# Reading a Groove: A Minibinder Against a PDZ Domain-Containing Protein

The target is a PDZ domain-containing protein from Burkholderiales. PDZ domains are well known for gripping the tail ends of other proteins in a groove between a strand and a helix. The site studied here sets a mixed chemical problem. Greasy residues such as Val20, Val22, Leu77 and Ile81 lie close to charged ones: Asp24, Arg163, Arg203 and Glu206. A binder must bury oily side chains, match charges, and satisfy the exposed edge of a target strand, all at once.

The binder is a small helical protein of 89 residues. Its first helix, its fourth helix and the short strand at its C-terminal end face the target. Both the structures and the verdicts on binding are computed from models of the complex, not measured, so whether any design really binds is unknown.

Target sequence: MKVRDQIVATGRAQHARLGVGVQDLTQPLAESFGLPRPDGALVSQVDPKSPAAAAGIKSGDVVLQVDGETITQAGALSSRIGLKQPGEKVTLKLWRDQHAHEVTVTLGNASGTGLKADAGSAAEPGEPARLGLALRPLSPAERGQTQIEHGMLVQGVEGAAARAGLAQGDVVLAINGKPVDSVDDLRTVLKTKPKSVALLVWRDGERLFVPVPLNAG

Starting binder, the first baseline: SSRREAINEIDYMLYRLVRREGPSRESMLRFLREARRIARENGLDEEVREFMSRLLDDYRRGRISQEELEIRFNRFFMDYFMRNFLYRV

Modelled complex:
């Protein structure tokens, strides 16, 4: 009798799993990702070695459809996947880099399917950004403790970033879906003088895209 | 859910007011009163209702500026969204 042990151990053994954390796409975030409507499920986290990771899904993707049916909010993705069985295939329409893409994902069970995926890039030291952020790279110890391999630690916050709710101790992981490994990655986006940016922020083990309005562009 | 939709509406109301419309003391007070009403009528939890009431009171009495209101609002809701509205799929 194994079903109870799986349920107790994971809490999701009877449900199909994609392996992402998702949030609603708000109007400010839609603008930062180049979408005309705030519809879809914004991927804020991709679990390593998950079905989503194996299919090449990345943080910053917006899920627009499941099996050809439009979804308008993150809860709809959760509901649609929750109705599936482990081992089922699902076709997702994703928005990435201003283009729609389709991927097919073989779903796992809630306890994990043993999929392996490694991806990474080297992190580089950087300097404070114009967002009102004072940033530094994470130390090797901090990377070990947080399991964050890339991104910039917030040492100080003022101005636009403070108004958006960022705080010291946060880690900036991405801007508009583009990974942040140095202050220069932020500067590249900011030089286009956008009215707003979307920052992927890690705080206390969770990842959330937050809109950061930039006054006067 | 209607609870999630209500919170997203409150969040967008402030964003639109500050970024698109140009806030005034009068429009900020209207926003805060309307946000409190939405929180009550949609059964948002005590944490949100109490926060919105305190924010309205502090702003109305001149204890905080518009900028401090934005900071407190966005910090509260960023923490709240991280605890309550991230979905694991």
């Amino acid at each position: 009798m194994k079903v109870r042990d799986q349920i107790v151990a994971t809490g999701r053994a009877q449900h199909a799993r994609l392996g992402v954390g998702v949030q609603d796409l708000t109007q400010p975030l839609a603008e930062s990702f180049g979408l005309p409507r705030p519809d879809g499920a914004l991927v804020s986290q991709v679990d390593p070695k998950s079905p989503a990771a194996a299919a090449g899904i990345k943080s910053g993707d917006v899920v627009l459809q499941v099996d050809g049916e439009t979804i308008t909010q993150a809860g709809a993705l959760s509901s649609r996947i929750g109705l599936k069985q482990p081992g089922e295939k699902v076709t997702l329409k994703l928005w990435r880099d201003q283009h729609a893409h389709e991927v097919t994902v073989t779903l796992g069970n809630a306890s994990g399917t043993g999929l392996k995926a490694d991806a990474g890039s080297a992190a580089e030291p950087g300097e404070p950004a114009r967002l009102g952020l004072a940033l530094r790279p994470l130390s090797p110890a901090e990377r070990g403790q947080t399991q964050i391999e890339h991104g910039m630690l917030v040492q100080g916050v003022e101005g636009a970033a403070a108004r958006a709710g960022l705080a010291q101790g946060d880690v900036v992981l991405a801007i508009n879906g583009k990974p942040v490994d140095s202050v220069d990655d932020l500067r590249t986006v900011l030089k286009t003088k956008p009215k707003s940016v979307a920052l992927l922020v890690w705080r206390d083990g969770e990842r959330l895209f937050v809109p950061v309005p930039l006054n006067a562009g | 859910s209607s609870r999630r939709e209500a919170i997203n509406e409150i969040d967008y109301m402030l964003y639109r007011l500050v970024r698109r419309e140009g806030p005034s003391r009068e429009s900020m007070l209207r926003f805060l009163r309307e946000a409190r009403r939405i929180a009550r009528e949609n059964g948002l939890d005590e944490e949100v209702r109490e926060f919105m009431s305190r924010l309205l009171d502090d702003y109305r009495r001149g204890r905080i500026s518009q900028e401090e209101l934005e900071i407190r609002f966005n910090r509260f809701f960023m923490d709240y969204f991280m605890r309550n509205f991230l979905y694991r799929v």

## The fourth helix and the strand beyond it

Does Met78Ile leave binding intact? Binder Met78 sits on the fourth helix and packs against the target's Val201, Arg203 and Val210.

Yes, and it is predicted to improve it. Ile78 packs instead on target Gly165, Leu208 and Val210. A likely reason is that a compact, branched side chain suits this oily patch better than a long, flexible one. Ile78 joins the baseline.

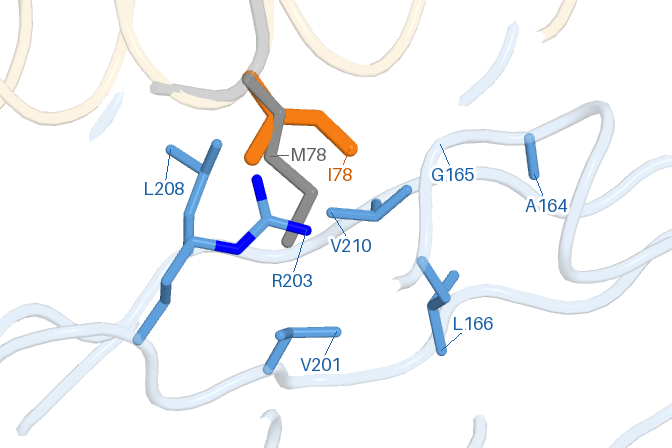
Met78Ile beside target residues Gly165, Val201, Arg203, Leu208 and Val210, with the old side chain gray, the new one orange and the target's residues blue. Only one of the repeated predictions is pictured each time, with dashes for its possible hydrogen bonds; the text goes by what most predictions agree on, which may be fewer bonds.

Give me a call on Tyr87Ile: keep, cut, or indifferent? Binder Tyr87 lies in the C-terminal strand. Its backbone hydrogen-bonds with the backbone of target Val22, while its ring packs on target Ala74 and Gly75.

Indifferent; predicted binding is flat. The backbone pairing survives, and Ile87 packs on target Val22 and Ala74. Presumably one greasy side chain replaces another at little cost. The baseline keeps Tyr87.

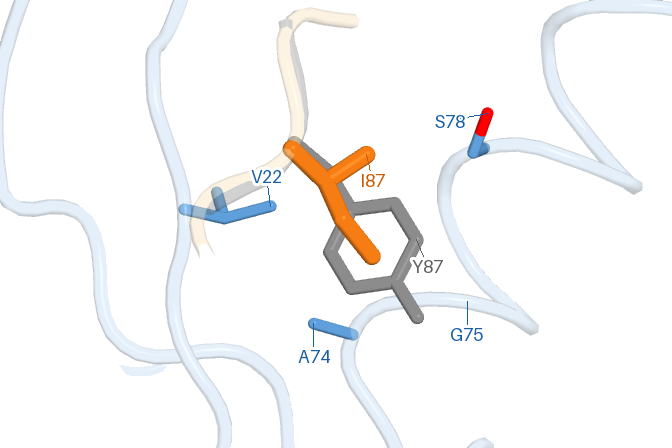
Tyr87Ile beside target residues Val22, Ala74, Gly75 and Ser78.

Claim: the variant with Glu67Lys and Glu70Arg binds the target about as well as the baseline. True or false? Both binder glutamates sit on the fourth helix and pack on target Arg163; Glu67 also forms a salt bridge with it.

False; the variant is predicted to bind worse. Lys67 has no lasting contact with the target, and Arg70 still packs on Arg163 but sets positive charge against positive charge. Lost attraction and new repulsion probably both matter, though the pair can't be separated. The baseline is unchanged.

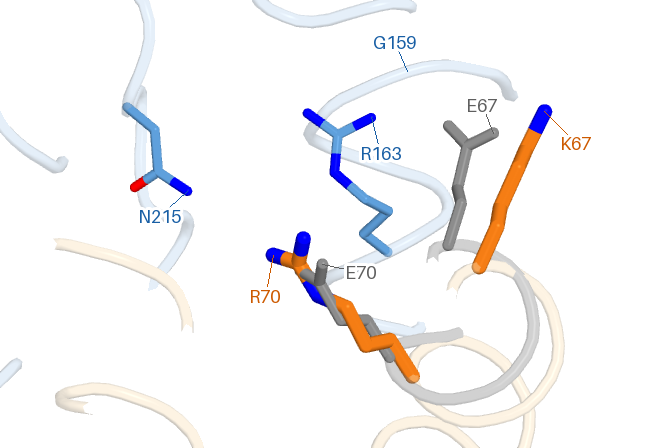
Glu67Lys and Glu70Arg near target residues Gly159, Arg163 and Asn215.

Where does the Arg88Leu variant stand relative to the baseline in binding the target? Binder Arg88, in the C-terminal strand, forms a salt bridge with target Glu206 and a hydrogen bond to target Gln45.

Far behind it, by prediction. Leu88 makes only slight contact with target Val20 and Gly21. Leucine can't replace either polar interaction, which plausibly explains much of the large loss. Arg88 stays.

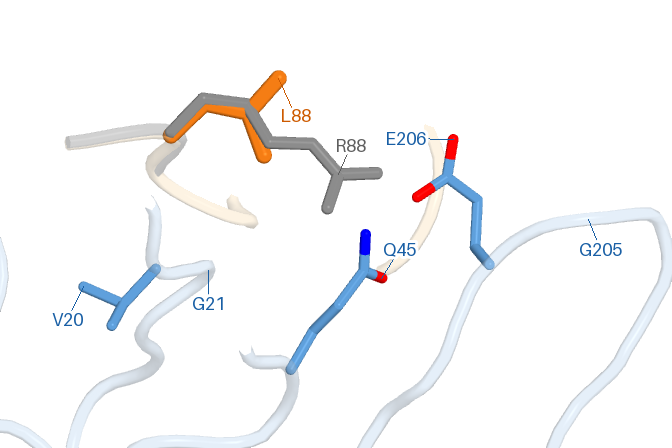
Arg88Leu near target residues Val20, Gly21, Gln45 and Glu206.

## The groove and the flanking helices

Does pairing Arg19Met with Val89Ile leave binding intact? Binder Arg19, on the first helix, packs on target Lys195 and hydrogen-bonds through its side chain to that residue's backbone. Val89, the binder's last residue, pairs by backbone with target Gly19 and Val20 and packs on Leu18, Leu77, Ser78 and Ile81.

Yes, and the pair is predicted to improve it. Met19 packs on target Lys195, Pro213 and Asn215. Ile89 keeps the backbone pairing and packs on Val22, Leu77, Ser78 and Ile81. Extra greasy contact may help at both sites, but the two mutations can't be ranked. Both enter the baseline.

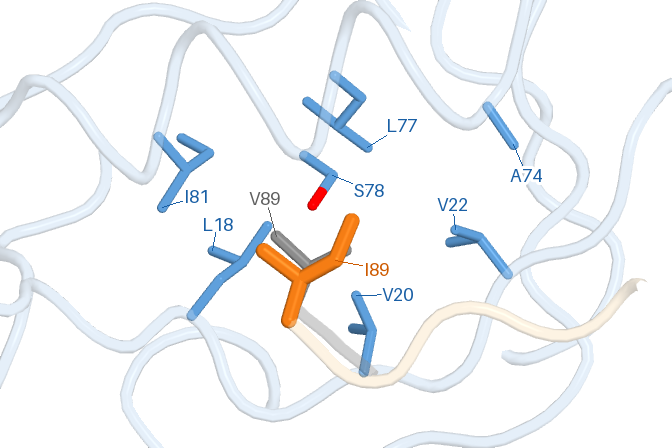
Val89Ile in the groove formed by target residues Leu18, Val20, Val22, Leu77, Ser78 and Ile81.

What is your call on Ile71Leu: keep, cut, or indifferent? Binder Ile71 is on the fourth helix and packs on target Ala162.

Cut; binding is predicted to worsen. Leu71 still packs on Ala162, and the nearby binder Glu70 even gains a salt bridge with target Arg163. The contacts don't explain the loss. Ile71 remains.

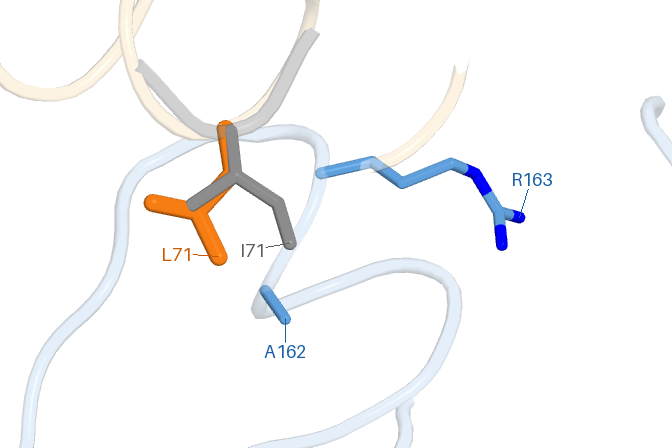
Ile71Leu near target residues Ala162 and Arg163.

Claim: a variant carrying Arg4Tyr, Tyr15Val, Glu67Leu and Arg75Ser matches the baseline. True or false? On the first helix, binder Arg4 forms a salt bridge with target Asp24, while Tyr15 packs on Pro28 and Pro213 and hydrogen-bonds to Glu31 and Ser196. On the fourth, Glu67 packs on and forms a salt bridge with Arg163, and Arg75 packs on Gly165 and hydrogen-bonds to the backbone of Leu166.

False; the variant is predicted to bind far worse. Tyr4 packs on Asp24 and hydrogen-bonds to the backbone of target Leu25, Val15 loses lasting contact, Leu67 only packs on Arg163, and Ser75 hydrogen-bonds to Arg203 instead. Two salt bridges and an aromatic contact vanish together, a likely cause that can't be pinned on one mutation. None is carried forward.

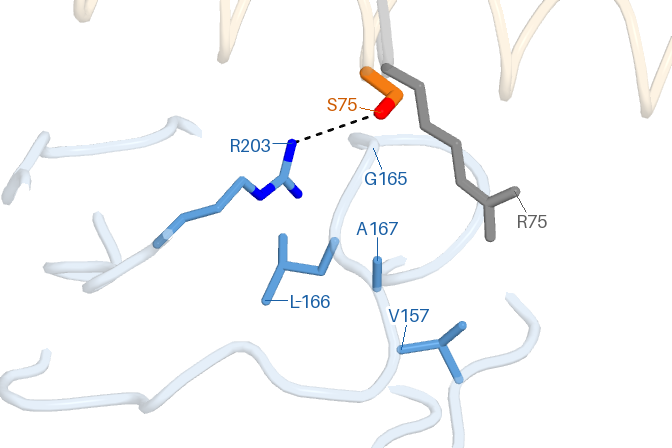
Arg75Ser near target residues Val157, Gly165, Leu166, Ala167 and Arg203.

## The first helix and the connecting loop

Where would you place the Tyr12Glu variant relative to the baseline? Binder Tyr12, on the first helix, packs on target Gln27 and Pro28.

Far behind, according to the prediction. Glu12 keeps no lasting contact with the target, and neighboring binder residues Tyr15 and Met19 lose contacts too. A charged side chain is probably a poor substitute for an aromatic ring against proline. Tyr12 stays in the baseline.

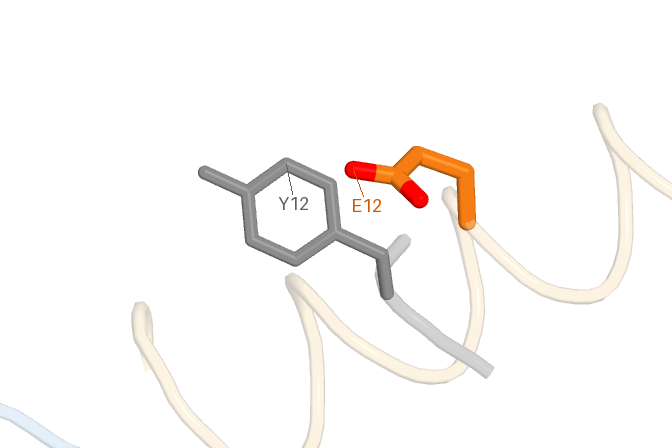
Tyr12Glu, with the old binder laid onto the new pose and no target residue close enough to be drawn.

Does the combination Tyr15Phe, Glu67Asp, Glu70Gln and Leu86Ile leave binding intact? Binder Tyr15 packs on target Pro28 and Pro213 and hydrogen-bonds to Glu31 and Ser196. Glu67 and Glu70 both pack on Arg163, Glu67 with a salt bridge. Leu86, in the loop before the last strand, packs on Gln23, Glu206 and Leu208.

Yes, and the combination is predicted to improve it. Phe15 gives up the hydrogen bonds but packs on Pro28, Ser196, Pro211 and Pro213. Asp67 and Gln70 still pack on Arg163, without a listed salt bridge, and Ile86 moves onto Gly21. Broader aromatic packing on the prolines may contribute, but no single mutation earns the credit. All four enter the baseline.

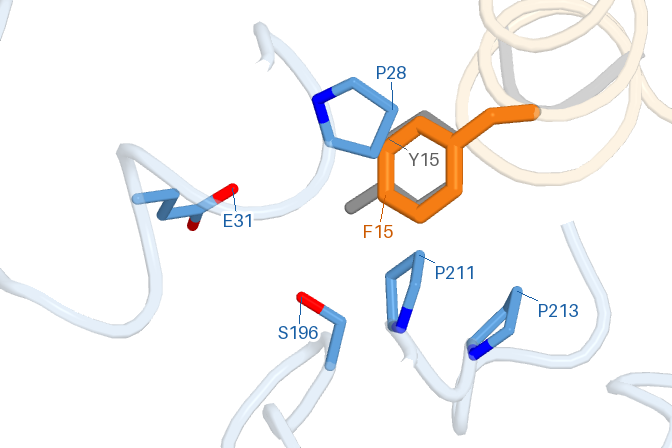
Tyr15Phe near target residues Pro28, Glu31, Ser196, Pro211 and Pro213.

Your call on Ile86Thr: keep, cut, or indifferent? Binder Ile86, in that loop, packs on target Gly21.

Cut; binding is expected to worsen. Thr86 only grazes several target residues, among them Val22, Gln23 and Leu208, and the salt bridge between binder Arg88 and target Glu206 disappears. A smaller, more polar side chain probably anchors the loop less well. Ile86 stays.

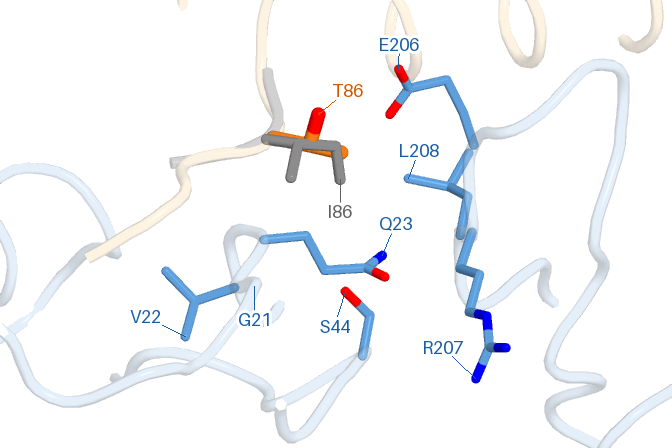
Ile86Thr near target residues Gly21, Val22, Gln23, Glu206, Arg207 and Leu208.

## The first helix, the loop and the strand together

Claim: a variant with Asn8Tyr, Phe15Tyr, Met19Asn and Phe85Tyr binds about as well as the baseline. True or false? On the first helix, binder Asn8 hydrogen-bonds to target Asp24, Phe15 packs on Pro28, Ser196, Pro211 and Pro213, and Met19 packs on Lys195, Ser196 and Pro213. Phe85, in the loop, makes only glancing contact with the target.

True, about equally, by prediction. Tyr8 keeps its hydrogen bond and adds packing on Asp24 and Thr26. Tyr15 and Asn19 pack on fewer target residues, and Tyr85 changes little. Gains and losses may offset each other. The baseline keeps its own four residues.

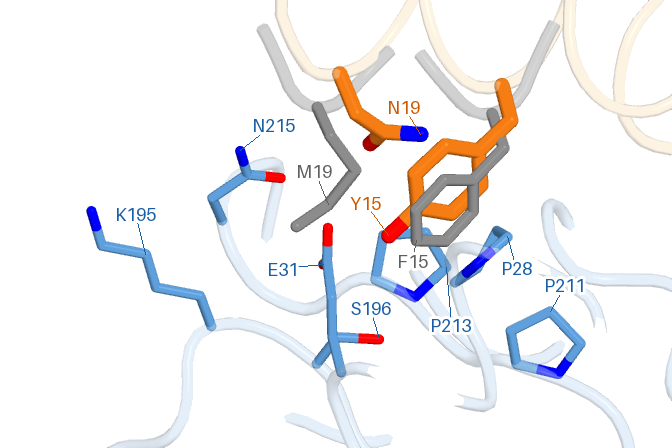
Phe15Tyr and Met19Asn near target residues Pro28, Lys195, Ser196, Pro211 and Pro213.

Where does the variant with Asp67Glu, Phe85Val, Tyr87Met and Arg88Met stand against the baseline? Binder Asp67 packs on target Arg163, and Phe85 lightly touches Val22, Gln23 and Asp24. Tyr87 pairs by backbone with Val22 and packs on Ala74, Gly75 and Ser78; Arg88 forms its salt bridge with Glu206.

Behind it, the model predicts. Glu67 regains a salt bridge with Arg163, Val85 grazes only Val22, and Met87 keeps all of Tyr87's contacts. Met88 packs on Gly21 but can't pair with Glu206, a plausible source of the loss, though four mutations came together. None is adopted.

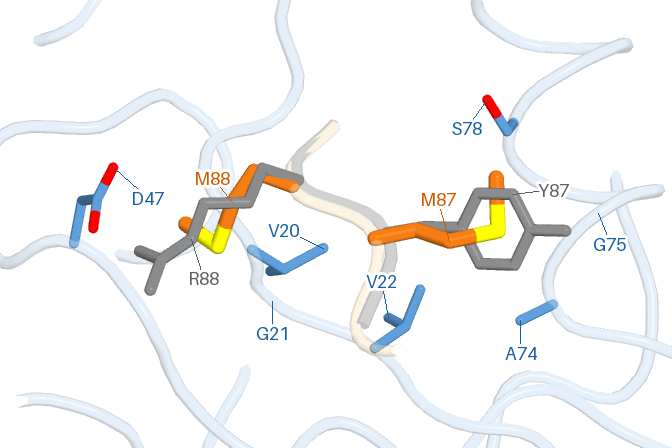
Tyr87Met and Arg88Met near target residues Val20, Gly21, Val22, Ala74, Gly75 and Ser78.

Does a set of Asp11Gln, Tyr12Phe, Phe15Tyr and Tyr87Gly leave binding intact? On the first helix, binder Asp11 lightly touches target Pro28, Tyr12 packs on Gln27 and Pro28, and Phe15 packs on Pro28, Ser196, Pro211 and Pro213. Tyr87 spans Ala74, Gly75 and Ser78 while pairing with Val22.

No, the set is predicted to impair it. Gln11 has no lasting contact, Phe12 packs as before, and Tyr15 recovers hydrogen bonds to Glu31 and Ser196 but loses Pro211. Gly87 keeps only the backbone pairing. Having no side chain to pack there may hurt, but the set doesn't isolate it. The baseline stands.

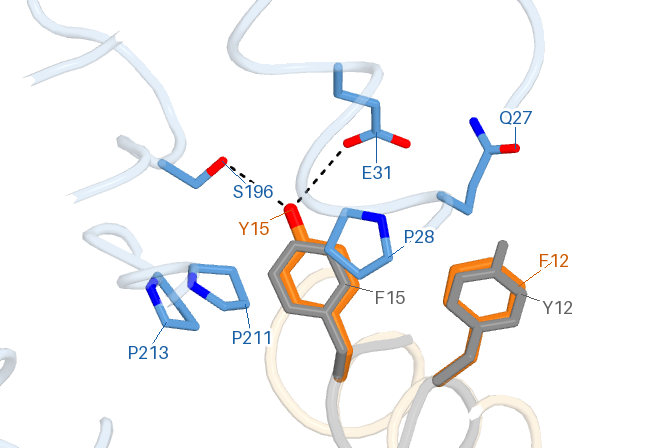
Tyr12Phe and Phe15Tyr near target residues Gln27, Pro28, Glu31, Ser196, Pro211 and Pro213.

## Strand and helix, one residue at a time and in company

Tyr87Asn: keep, cut, or indifferent? Binder Tyr87 still has its backbone pairing with target Val22 and its packing on Ala74, Gly75 and Ser78.

Indifferent; binding is predicted to be flat. Asn87 keeps the backbone pairing, packs on Ala74 and hydrogen-bonds to Ser78. That new polar contact may make up for the lost packing. Tyr87 remains.

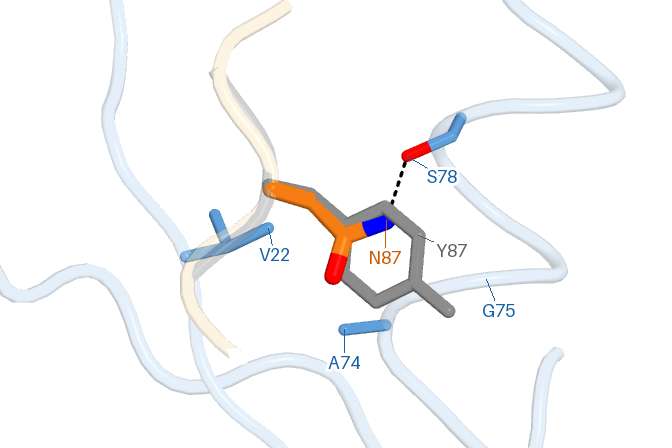
Tyr87Asn near target residues Val22, Ala74, Gly75 and Ser78.

Claim: the Ile78Val variant and the baseline bind about equally. True or false? Binder Ile78, on the fourth helix, packs on target Gly165, Leu208 and Val210.

True, as far as the prediction goes. Val78 packs only on Val210, while binder Ile71 and Asn74 gain packing on Arg163. Valine is smaller but still branched and greasy, which may be enough here. Ile78 is kept.

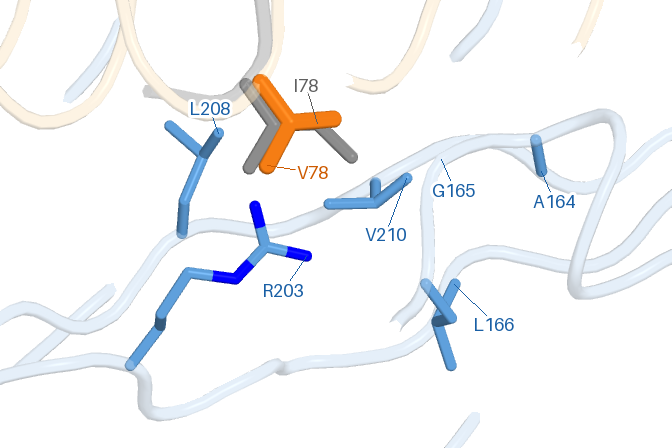
Ile78Val near target residues Gly165, Leu166, Arg203, Leu208 and Val210.

How does the Ile89Gln variant compare with the baseline? Binder Ile89 pairs by backbone with target Gly19 and Val20 and packs on Val22, Leu77, Ser78 and Ile81.

Level with it, by prediction. Gln89 keeps the backbone pairing, packs on Val20, Leu77 and Ser78, and hydrogen-bonds to Ser78. That bond may offset the reduced greasy contact. Ile89 stays.

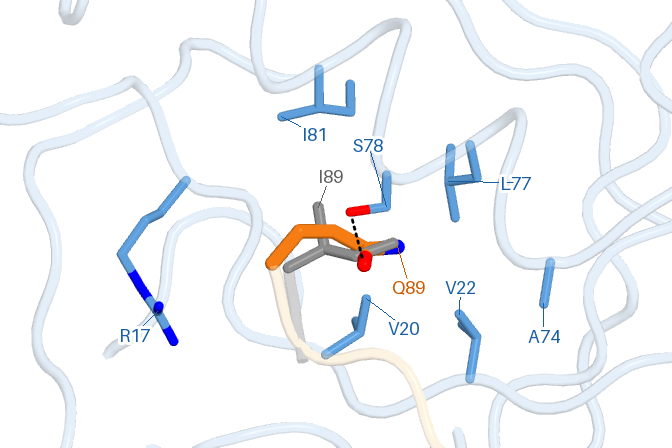
Ile89Gln near target residues Val20, Val22, Leu77, Ser78 and Ile81.

Does joining Asn74Ile to Tyr87Leu leave binding intact? Binder Asn74, on the fourth helix, packs on target Ala164 and hydrogen-bonds through its side chain to the backbone of Arg163. Tyr87 has the strand contacts already described.

No, the pair is predicted to impair it badly. The model can't place either new residue reliably, so their contacts can't be read. Isoleucine can't replace asparagine's side-chain hydrogen bond, a possible cause, but the two mutations aren't separated. Neither is carried forward.

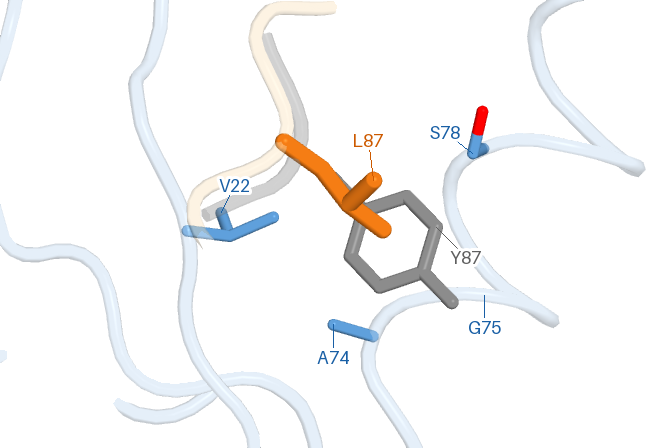
Tyr87Leu near target residues Val22, Ala74, Gly75 and Ser78.

The overall best is therefore the baseline set by the Tyr15Phe, Glu67Asp, Glu70Gln and Leu86Ile combination, which also carries Met78Ile, Arg19Met and Val89Ile. It is predicted to bind far better than the starting design.

Final binder: SSRREAINEIDYMLFRLVMREGPSRESMLRFLREARRIARENGLDEEVREFMSRLLDDYRRGRISQDELQIRFNRFFIDYFMRNFIYRI

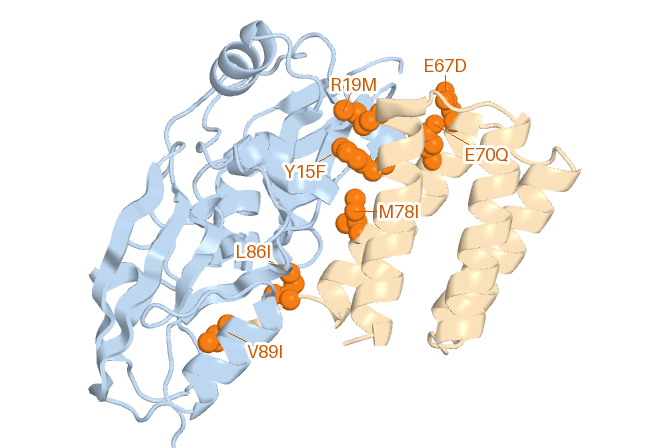
The whole final complex, with the target pale blue, the binder pale orange and the side chains that differ from the start shown as orange spheres.

## What this target wants from a binder

The predictions favor a C-terminal strand that pairs with the target's Gly19, Val20 and Val22. Position 88 wants arginine to face Glu206: leucine alone costs a great deal, and methionine appears in a weaker group. Position 87 is more forgiving, since isoleucine and asparagine alone are both neutral; the weaker groups with methionine, glycine or leucine there leave its limits unclear. At position 89, isoleucine arrives in a favorable pair, yet glutamine is tolerated.

On the fourth helix, position 78 favors a compact, branched, greasy residue: isoleucine beats methionine, and valine matches isoleucine. Position 71 favors isoleucine over leucine, for reasons the contacts leave open. Near target Arg163, avoid adding positive charge at 67 and 70; aspartate and glutamine fit within a successful combination. Asn74 and Arg75 are prudent to keep, though their replacements were tested only in company.

On the first helix, position 12 needs an aromatic residue rather than an acid, with tyrosine the safest choice. Position 15 probably wants an aromatic ring against the prolines, with phenylalanine in the best design, but every test there was a combination. In the loop, position 86 favors greasy isoleucine over threonine. Above all, the predictions favor matching each part of the site in kind: oily against oily, opposite charge against charge, and an intact backbone pairing along the strand.